# Mutations in a nanobody directed at a Thermocladium MJ1316 domain protein

The starting design was a 118-residue nanobody (VHH) modelled against the MJ1316 RNA cyclic group end recognition domain-containing protein from Thermocladium. All structures and binding effects described here were computed, not measured.

Target sequence: MVTIREVLNKLKWTGAAGDFEVTYVSRGAPNDEVTIQASSILELLHDGFVVEMEGSRTYIPYHRVVLIRSKSGEVLLDRRRR

Starting nanobody: QVQLVESGGGLVQAGGSLRLSCAASGSTFRIDVLGWYRQAPGKERELVAAIFISLNLIYYADSVKGRFTISRDNAKNTVYLQMNSLKPEDTAVYYCAAALEGEYYLYWGQGTQVTVSS

A model of the two together, with the target as the first chain:
Amino acid sequence: MVTIREVLNKLKWTGAAGDFEVTYVSRGAPNDEVTIQASSILELLHDGFVVEMEGSRTYIPYHRVVLIRSKSGEVLLDRRRR
Amino acid sequence: QVQLVESGGGLVQAGGSLRLSCAASGSTFRIDVLGWYRQAPGKERELVAAIFISLNLIYYADSVKGRFTISRDNAKNTVYLQMNSLKPEDTAVYYCAAALEGEYYLYWGQGTQVTVSS
Repeated sequence: MVTIREVLNKLKWTGAAGDFEVTYVSRGAPNDEVTIQASSILELLHDGFVVEMEGSRTYIPYHRVVLIRSKSGEVLLDRRRR
Repeated sequence: QVQLVESGGGLVQAGGSLRLSCAASGSTFRIDVLGWYRQAPGKERELVAAIFISLNLIYYADSVKGRFTISRDNAKNTVYLQMNSLKPEDTAVYYCAAALEGEYYLYWGQGTQVTVSS
């Protein structure tokens, strides 16, 4: 099974990240989820990643990620279906 | 180590088709990503299509989706790019690229020129 870090890393360094979205759990957001462009990720760390949002850096742990999919709808990872 | 050799480029009229081939040699059993990139004069190299083996994903750039098909012949360690409905804006040098499992860089071929005339 490929880890979330491995998926995101491959998408970034191959140049494919601009066509993929990442959805993670965020309390207080609409539907308690936030969706970002994979290309918005600044750094992929051991246990999470850093994304730039509204001029600041936000750390997101990998365990909060629930969906990685292409903009055309192809699903790479879906953790909503336990 | 992986070596990549492209072939099949050439001059073709708009609306035509062309098939690129890329023969891989070396540590081919470790290949995790196989792809085609292109670079038009004065532009940055861009990803066109890729097979992400461990992700079970075949990727196409929006500009080529529905017109180009990437495929692999495991017996010959060869990856192909079938290009249909070609447009002048597809004119570029096309590069085969590969990544090995566990490595975070691409091996590149020498490139093959594709020229689409109007």

Residues are numbered sequentially along each chain, not by an antibody scheme. The nanobody sat against a target helix bearing Asn9, Lys10, Trp13 and Thr14. CDR1 formed a salt bridge to Lys10, CDR3 lay against Trp13, and CDR2 stretched from the helix to the target's Asp19 and its strand residues Phe20 and Leu76. In the framework, Tyr37 hydrogen-bonded to the backbone of target Thr14, and Leu47 met target Ala16.

Each candidate was made by mutating the incumbent, the best nanobody so far, and was compared with it.

## 1. p.Asp32Gln/p.Tyr105Phe

Asp32 in CDR1 formed the salt bridge with target Lys10, while Tyr105 in CDR3 grazed target Trp13. The pair was predicted to be severely damaging, and the candidate could not be placed reliably. Loss of the charge pairing is a plausible cause, although neither mutation was tested alone.

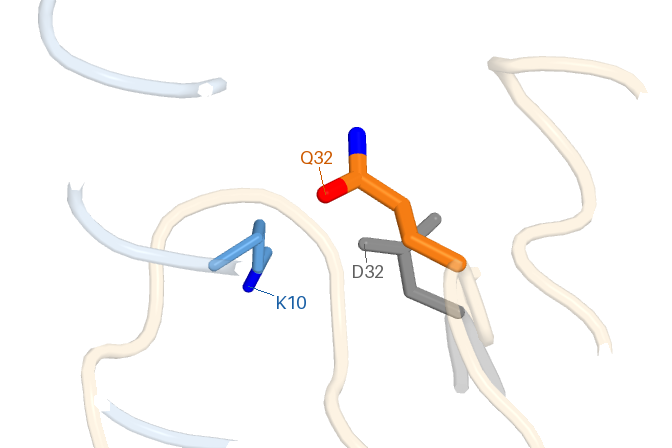
The p.Asp32Gln site beside target Lys10, with the old side chain gray, the new one orange and target residues blue. Here and below, any dashes link polar atoms that lie close in one sampled model; the description keeps to bonds found in a majority of the models.

## 2. p.Ser54Gln/p.Tyr104Ile

Ser54 in CDR2 hydrogen-bonded to target Lys10, and Tyr104 in CDR3 rested on target Asn9 and Trp13. Predicted binding was weaker. Gln54 kept the hydrogen bond and reached target Val2, which binder Leu55 lost, while Ile104 retained only Trp13. Either change could have been responsible.

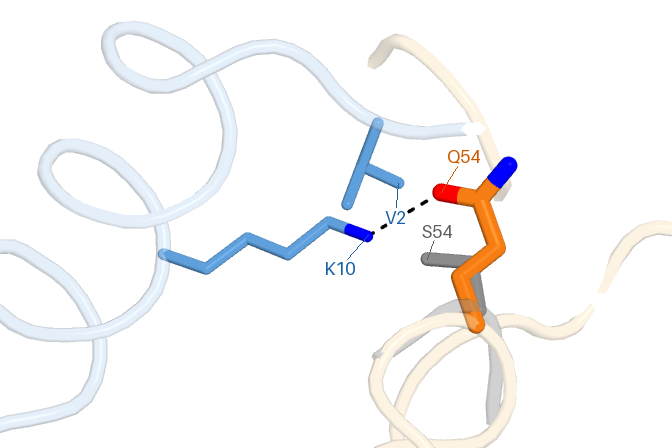
The p.Ser54Gln site with target Val2 and Lys10.

## 3. p.Leu55Pro/p.Tyr59His

In CDR2, Leu55 contacted target Val2, Val7 and Lys10. Tyr59 lay against target Ala16, Asp19 and Phe20, hydrogen-bonding to Asp19. Predicted affinity fell. Pro55 exchanged Lys10 for Leu76, and His59 left Ala16 but gained a hydrogen bond to Glu74. Binder Lys65 also paired with Glu74, but the added polar contacts apparently did not offset the altered packing.

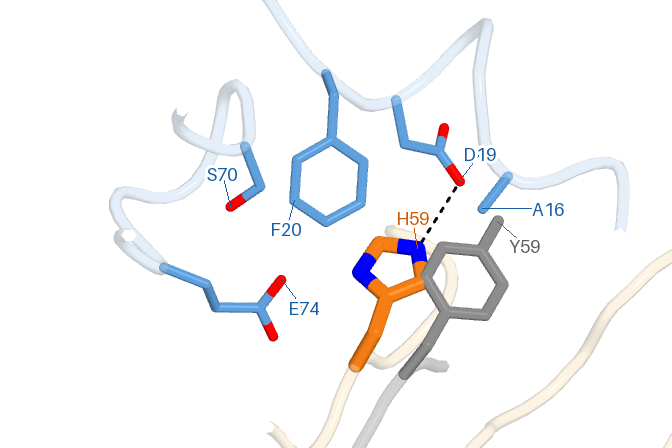
The p.Tyr59His site with target Ala16, Asp19, Phe20, Ser70 and Glu74.

## 4. p.Val33Ile

Val33 in CDR1 made only marginal contact with target Thr14. The mutation was predicted to be advantageous, and this candidate became the incumbent. Ile33 lightly touched Lys10, Trp13 and Thr14, suggesting that its extra carbon helped fill a space against the helix.

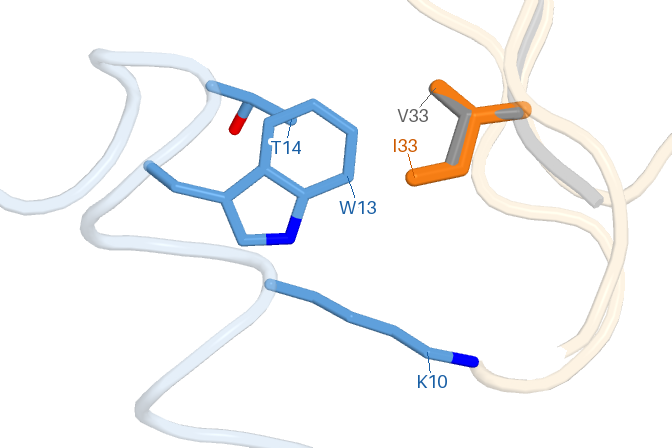
The p.Val33Ile site with target Lys10, Trp13 and Thr14.

## 5. p.Leu55Ala

Leu55 covered target Val2, Val7 and Lys10. With alanine there, predicted binding was much weaker, and no dependable complex emerged. A methyl group was probably too small to cover this largely nonpolar patch.

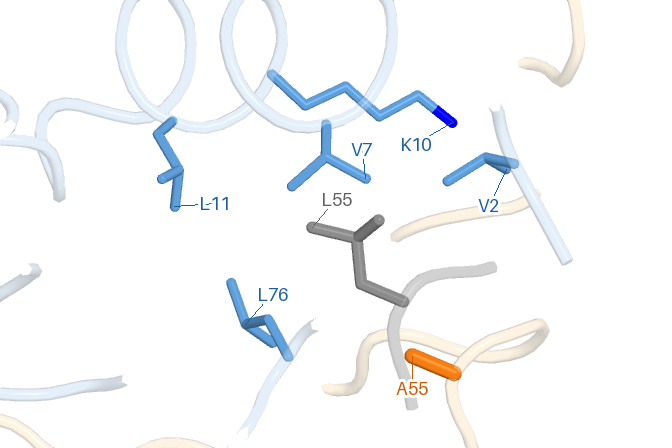
The p.Leu55Ala site with target Val2, Val7, Lys10, Leu11 and Leu76.

## 6. p.Ser54Leu/p.Glu103Ile

Ser54 supplied a hydrogen bond to target Lys10, and Glu103 in CDR3 brushed target Trp13. Together the mutations were predicted to be very harmful. Leu54 only skimmed Val2 and Lys10, and Ile103 made no lasting contact. Replacing a small hydrogen-bonding group with a bulky hydrocarbon may explain the loss, though its share was not isolated.

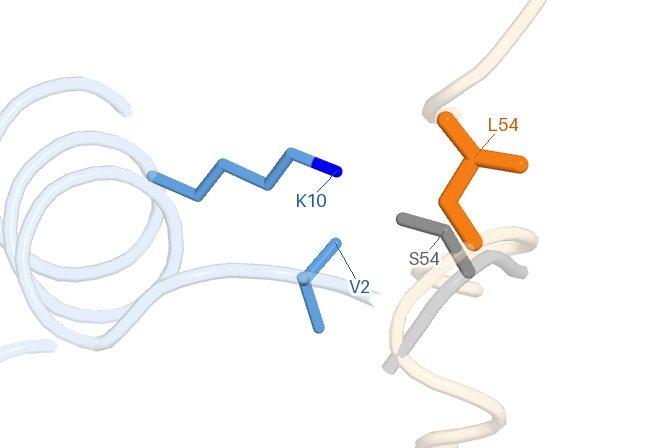
The p.Ser54Leu site with target Val2 and Lys10.

## 7. p.Leu57Asp

Leu57 in CDR2 nestled against the target's Phe20 and Leu76. Predicted affinity fell sharply, and the binding mode became uncertain. Burying a carboxylate against these hydrophobic side chains would likely be costly, particularly with target Glu74 nearby.

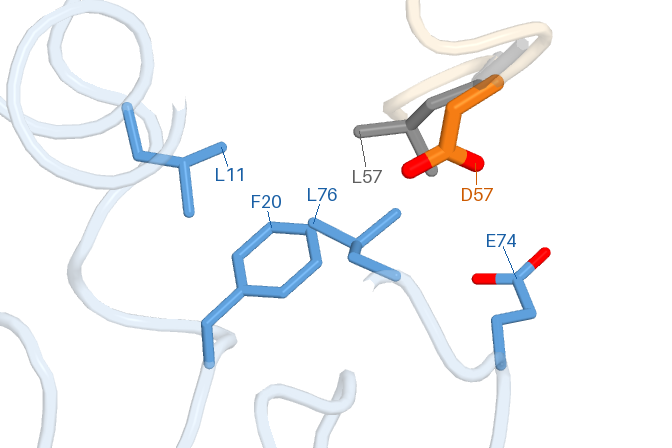
The p.Leu57Asp variant overlaid on the incumbent's pose, with target Leu11, Phe20, Glu74 and Leu76.

## 8. p.Phe52Leu/p.Tyr104Ile/p.Tyr105Trp

In the incumbent, Phe52 in CDR2 lay against target Lys10 and Thr14, Tyr104 met Asn9 and Trp13, and Tyr105 grazed Trp13. The combination was predicted to be highly damaging, with no trustworthy placement. Removing two aromatic rings from the helix may have mattered, but the three effects could not be separated.

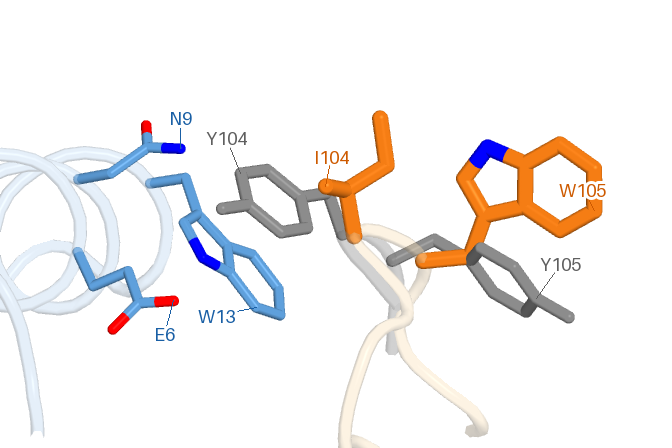
The p.Tyr104Ile/p.Tyr105Trp sites overlaid on the incumbent's pose, with target Glu6, Asn9 and Trp13.

## 9. p.Leu106Trp

Leu106 in CDR3 leaned on target Trp13. Tryptophan was predicted to be tolerated, with no clear gain, so the incumbent stayed. Trp106 reached both Trp13 and Thr14, suggesting room for a large ring, although the wider contact did not translate into an advantage.

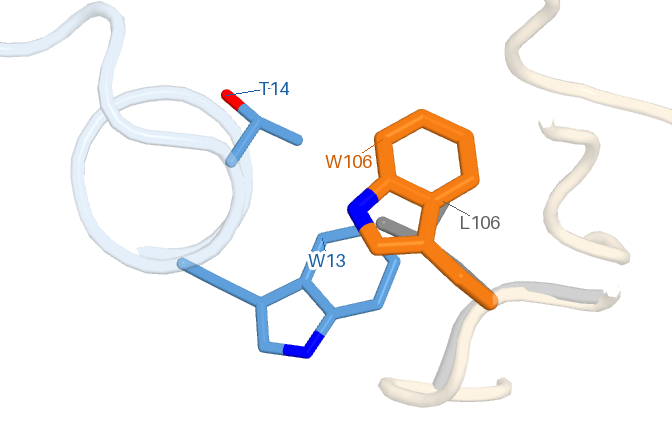
The p.Leu106Trp site with target Trp13 and Thr14.

## 10. p.Phe52Gly

The ring of Phe52 covered target Lys10 and Thr14. Predicted binding was far weaker with glycine, and the nanobody found no reliable position. Removing the side chain probably left a cavity against the helix and may have loosened CDR2.

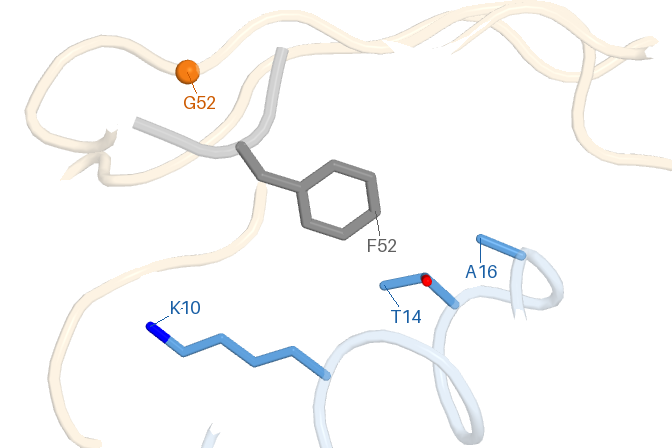
The p.Phe52Gly variant overlaid on the incumbent's pose, with target Lys10, Thr14 and Ala16.

## 11. p.Phe52Tyr/p.Tyr104Ser

Phe52 contacted target Lys10 and Thr14, and Tyr104 contacted target Asn9 and Trp13. Predicted affinity rose, and both mutations were carried forward. Tyr52 preserved the ring's contacts and added a hydrogen bond to Thr14, while Ser104 still met Trp13. The new bond is an attractive explanation, but the serine may also have contributed.

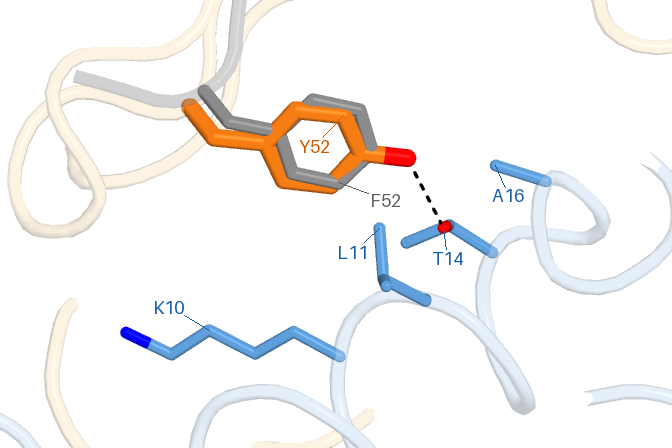
The p.Phe52Tyr site with target Lys10, Leu11, Thr14 and Ala16.

## 12. p.Thr28Ile/p.Phe29Ser/p.Leu106Phe

Thr28 and Phe29 in CDR1 had no persistent target contact, whereas Leu106 rested on target Trp13. The trio was predicted to be helpful and gave the new incumbent. Ile28 and Ser29 remained off the interface, and Phe106 spanned Trp13 and Thr14. Tryptophan had made the same contacts without benefit, so either phenylalanine fitted better or the CDR1 mutations acted indirectly.

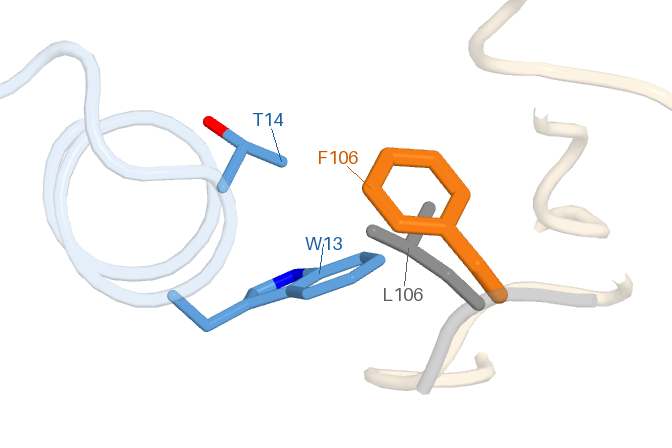
The p.Leu106Phe site with target Trp13 and Thr14.

## 13. p.Tyr52Met/p.Ser104Phe

Tyr52 lay against target Lys10 and Thr14, hydrogen-bonding to the latter. Ser104 touched target Trp13 and by now hydrogen-bonded to Asn9. This pair weakened predicted binding. Met52 kept only nonpolar contact with Thr14, Phe104 rested on Asn9 and Trp13, and binder Ile33 lost Lys10. The missing hydrogen bonds and reduced cover of Lys10 may all have counted.

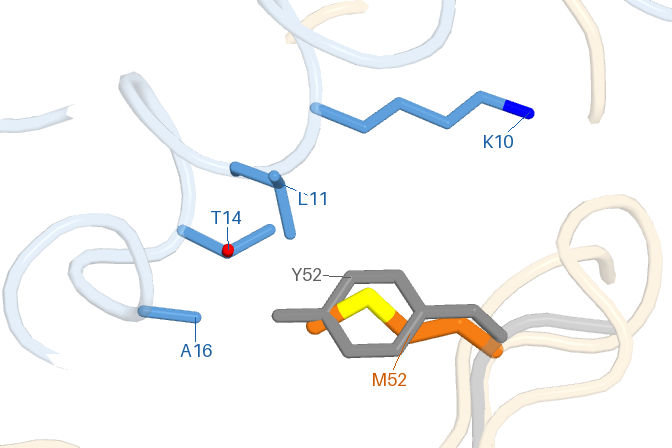
The p.Tyr52Met site with target Lys10, Leu11, Thr14 and Ala16.

## 14. p.Tyr52Arg

Tyr52 gave the target helix both a flat ring and a hydrogen bond. Arginine was predicted to be severely harmful, leaving the complex poorly defined. A flexible, positively charged side chain probably sat badly beside target Lys10 and could not reproduce the ring's fit.

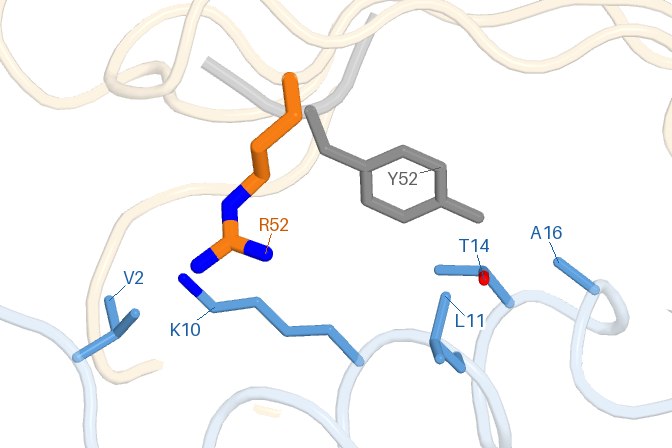
The p.Tyr52Arg variant overlaid on the incumbent's pose, with target Val2, Lys10, Leu11, Thr14 and Ala16.

## 15. p.Tyr52Ser/p.Glu103Arg/p.Phe106Ile

Tyr52 engaged target Lys10 and Thr14, Glu103 brushed Trp13, and Phe106 covered Trp13 and Thr14. Predicted affinity dropped steeply, and no credible arrangement was obtained. Serine's hydroxyl was probably no substitute for the whole ring, although the charge reversal and the loss of Phe106 confounded that reading.

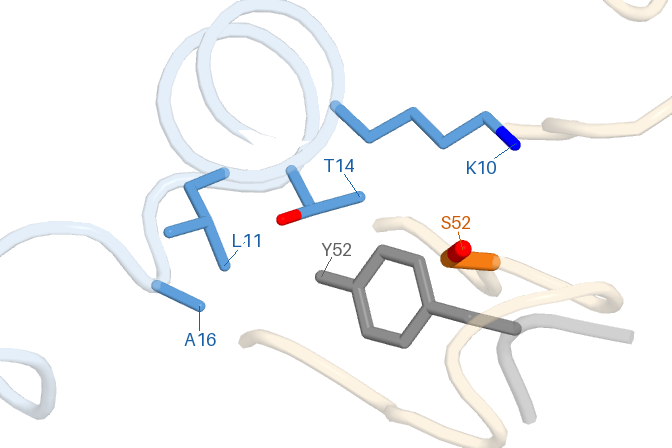
The p.Tyr52Ser site with target Lys10, Leu11, Thr14 and Ala16.

## 16. p.Glu103Met

Glu103 had only glancing contact with target Trp13. Methionine was predicted to be harmless but no better, and it was not retained. Met103 was equally peripheral, suggesting that the interface did not depend on this negative charge.

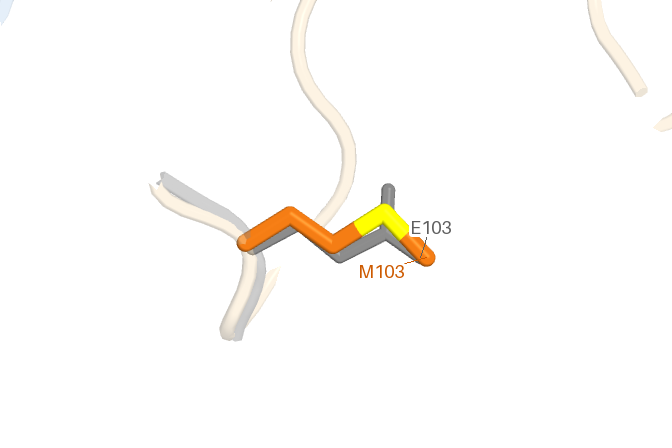
The p.Glu103Met site, with no target residue near enough to be drawn.

## 17. p.Ile33Leu/p.Tyr105Trp/p.Phe106Leu

Ile33 now sat against target Lys10 and Trp13, Tyr105 grazed Trp13, and Phe106 spanned Trp13 and Thr14. The three mutations were predicted to be damaging. Leu33 shifted to Thr14, Trp105 stayed marginal, Leu106 kept only Trp13, and binder Ser104 lost its hydrogen bond to Asn9. A poorer overall fit to the helix seems likely, with no single mutation identifiable as the cause.

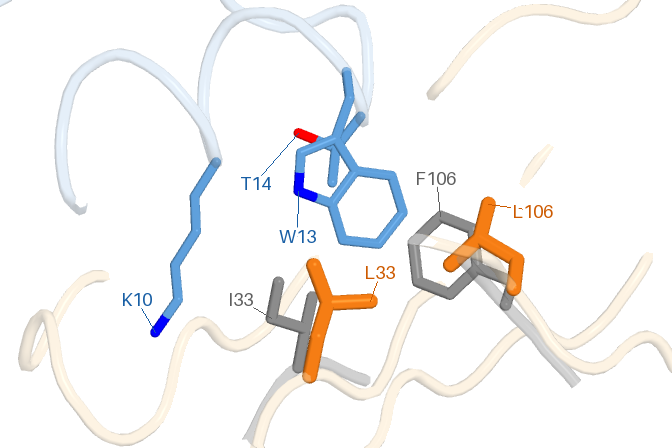
The p.Ile33Leu/p.Phe106Leu sites with target Lys10, Trp13 and Thr14.

## 18. p.Ile33Ala

Ile33 contacted target Lys10 and Trp13. Alanine made predicted binding much weaker. Ala33 had no stable target contact, and binder Leu55 lost target Val7, suggesting that bulk at position 33 also helped seat CDR2.

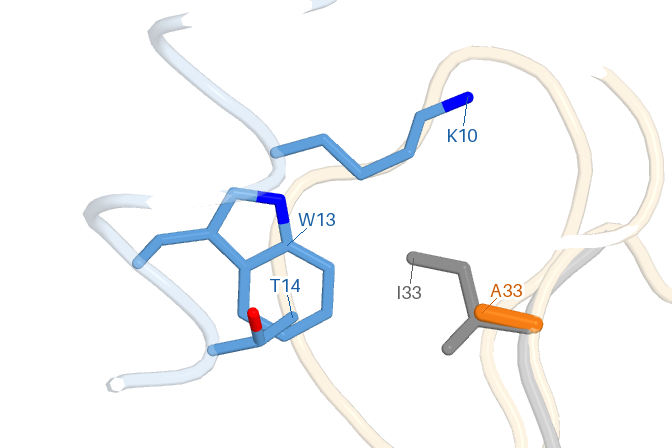
The p.Ile33Ala site with target Lys10, Trp13 and Thr14.

## The final design and what the target favors

Candidate 12 was the best overall, carrying p.Thr28Ile/p.Phe29Ser/p.Val33Ile/p.Phe52Tyr/p.Tyr104Ser/p.Leu106Phe. Its interface was modelled with confidence, and its predicted binding was far stronger than that of the starting design.

Final nanobody: QVQLVESGGGLVQAGGSLRLSCAASGSISRIDILGWYRQAPGKERELVAAIYISLNLIYYADSVKGRFTISRDNAKNTVYLQMNSLKPEDTAVYYCAAALEGESYFYWGQGTQVTVSS

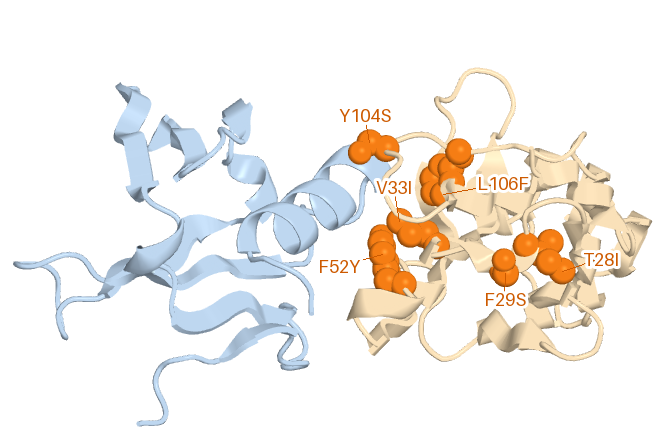
The whole final complex, with the target pale blue, the binder pale orange and side chains that differ from the start as orange spheres.

The predictions favored close coverage of the target helix at Lys10, Trp13 and Thr14. The clearest evidence from single mutations supported isoleucine at binder position 33, an aromatic ring at 52, and leucines at 55 and 57 against the neighboring hydrophobic patches.

Combined mutations gave less certain support to Phe106 over Trp13 and Thr14, and to well-placed polar groups on the binder: Asp32 and Ser54 for Lys10, the Tyr52 hydroxyl for Thr14, Tyr59 for Asp19, and Ser104 for Asn9.

The predictions argued against shrinking positions 33, 52 or 55, placing a positive charge at 52, or placing a negative charge at 57. Added contact alone was not enough: side chains fared best when their shape and polarity matched the target surface they faced.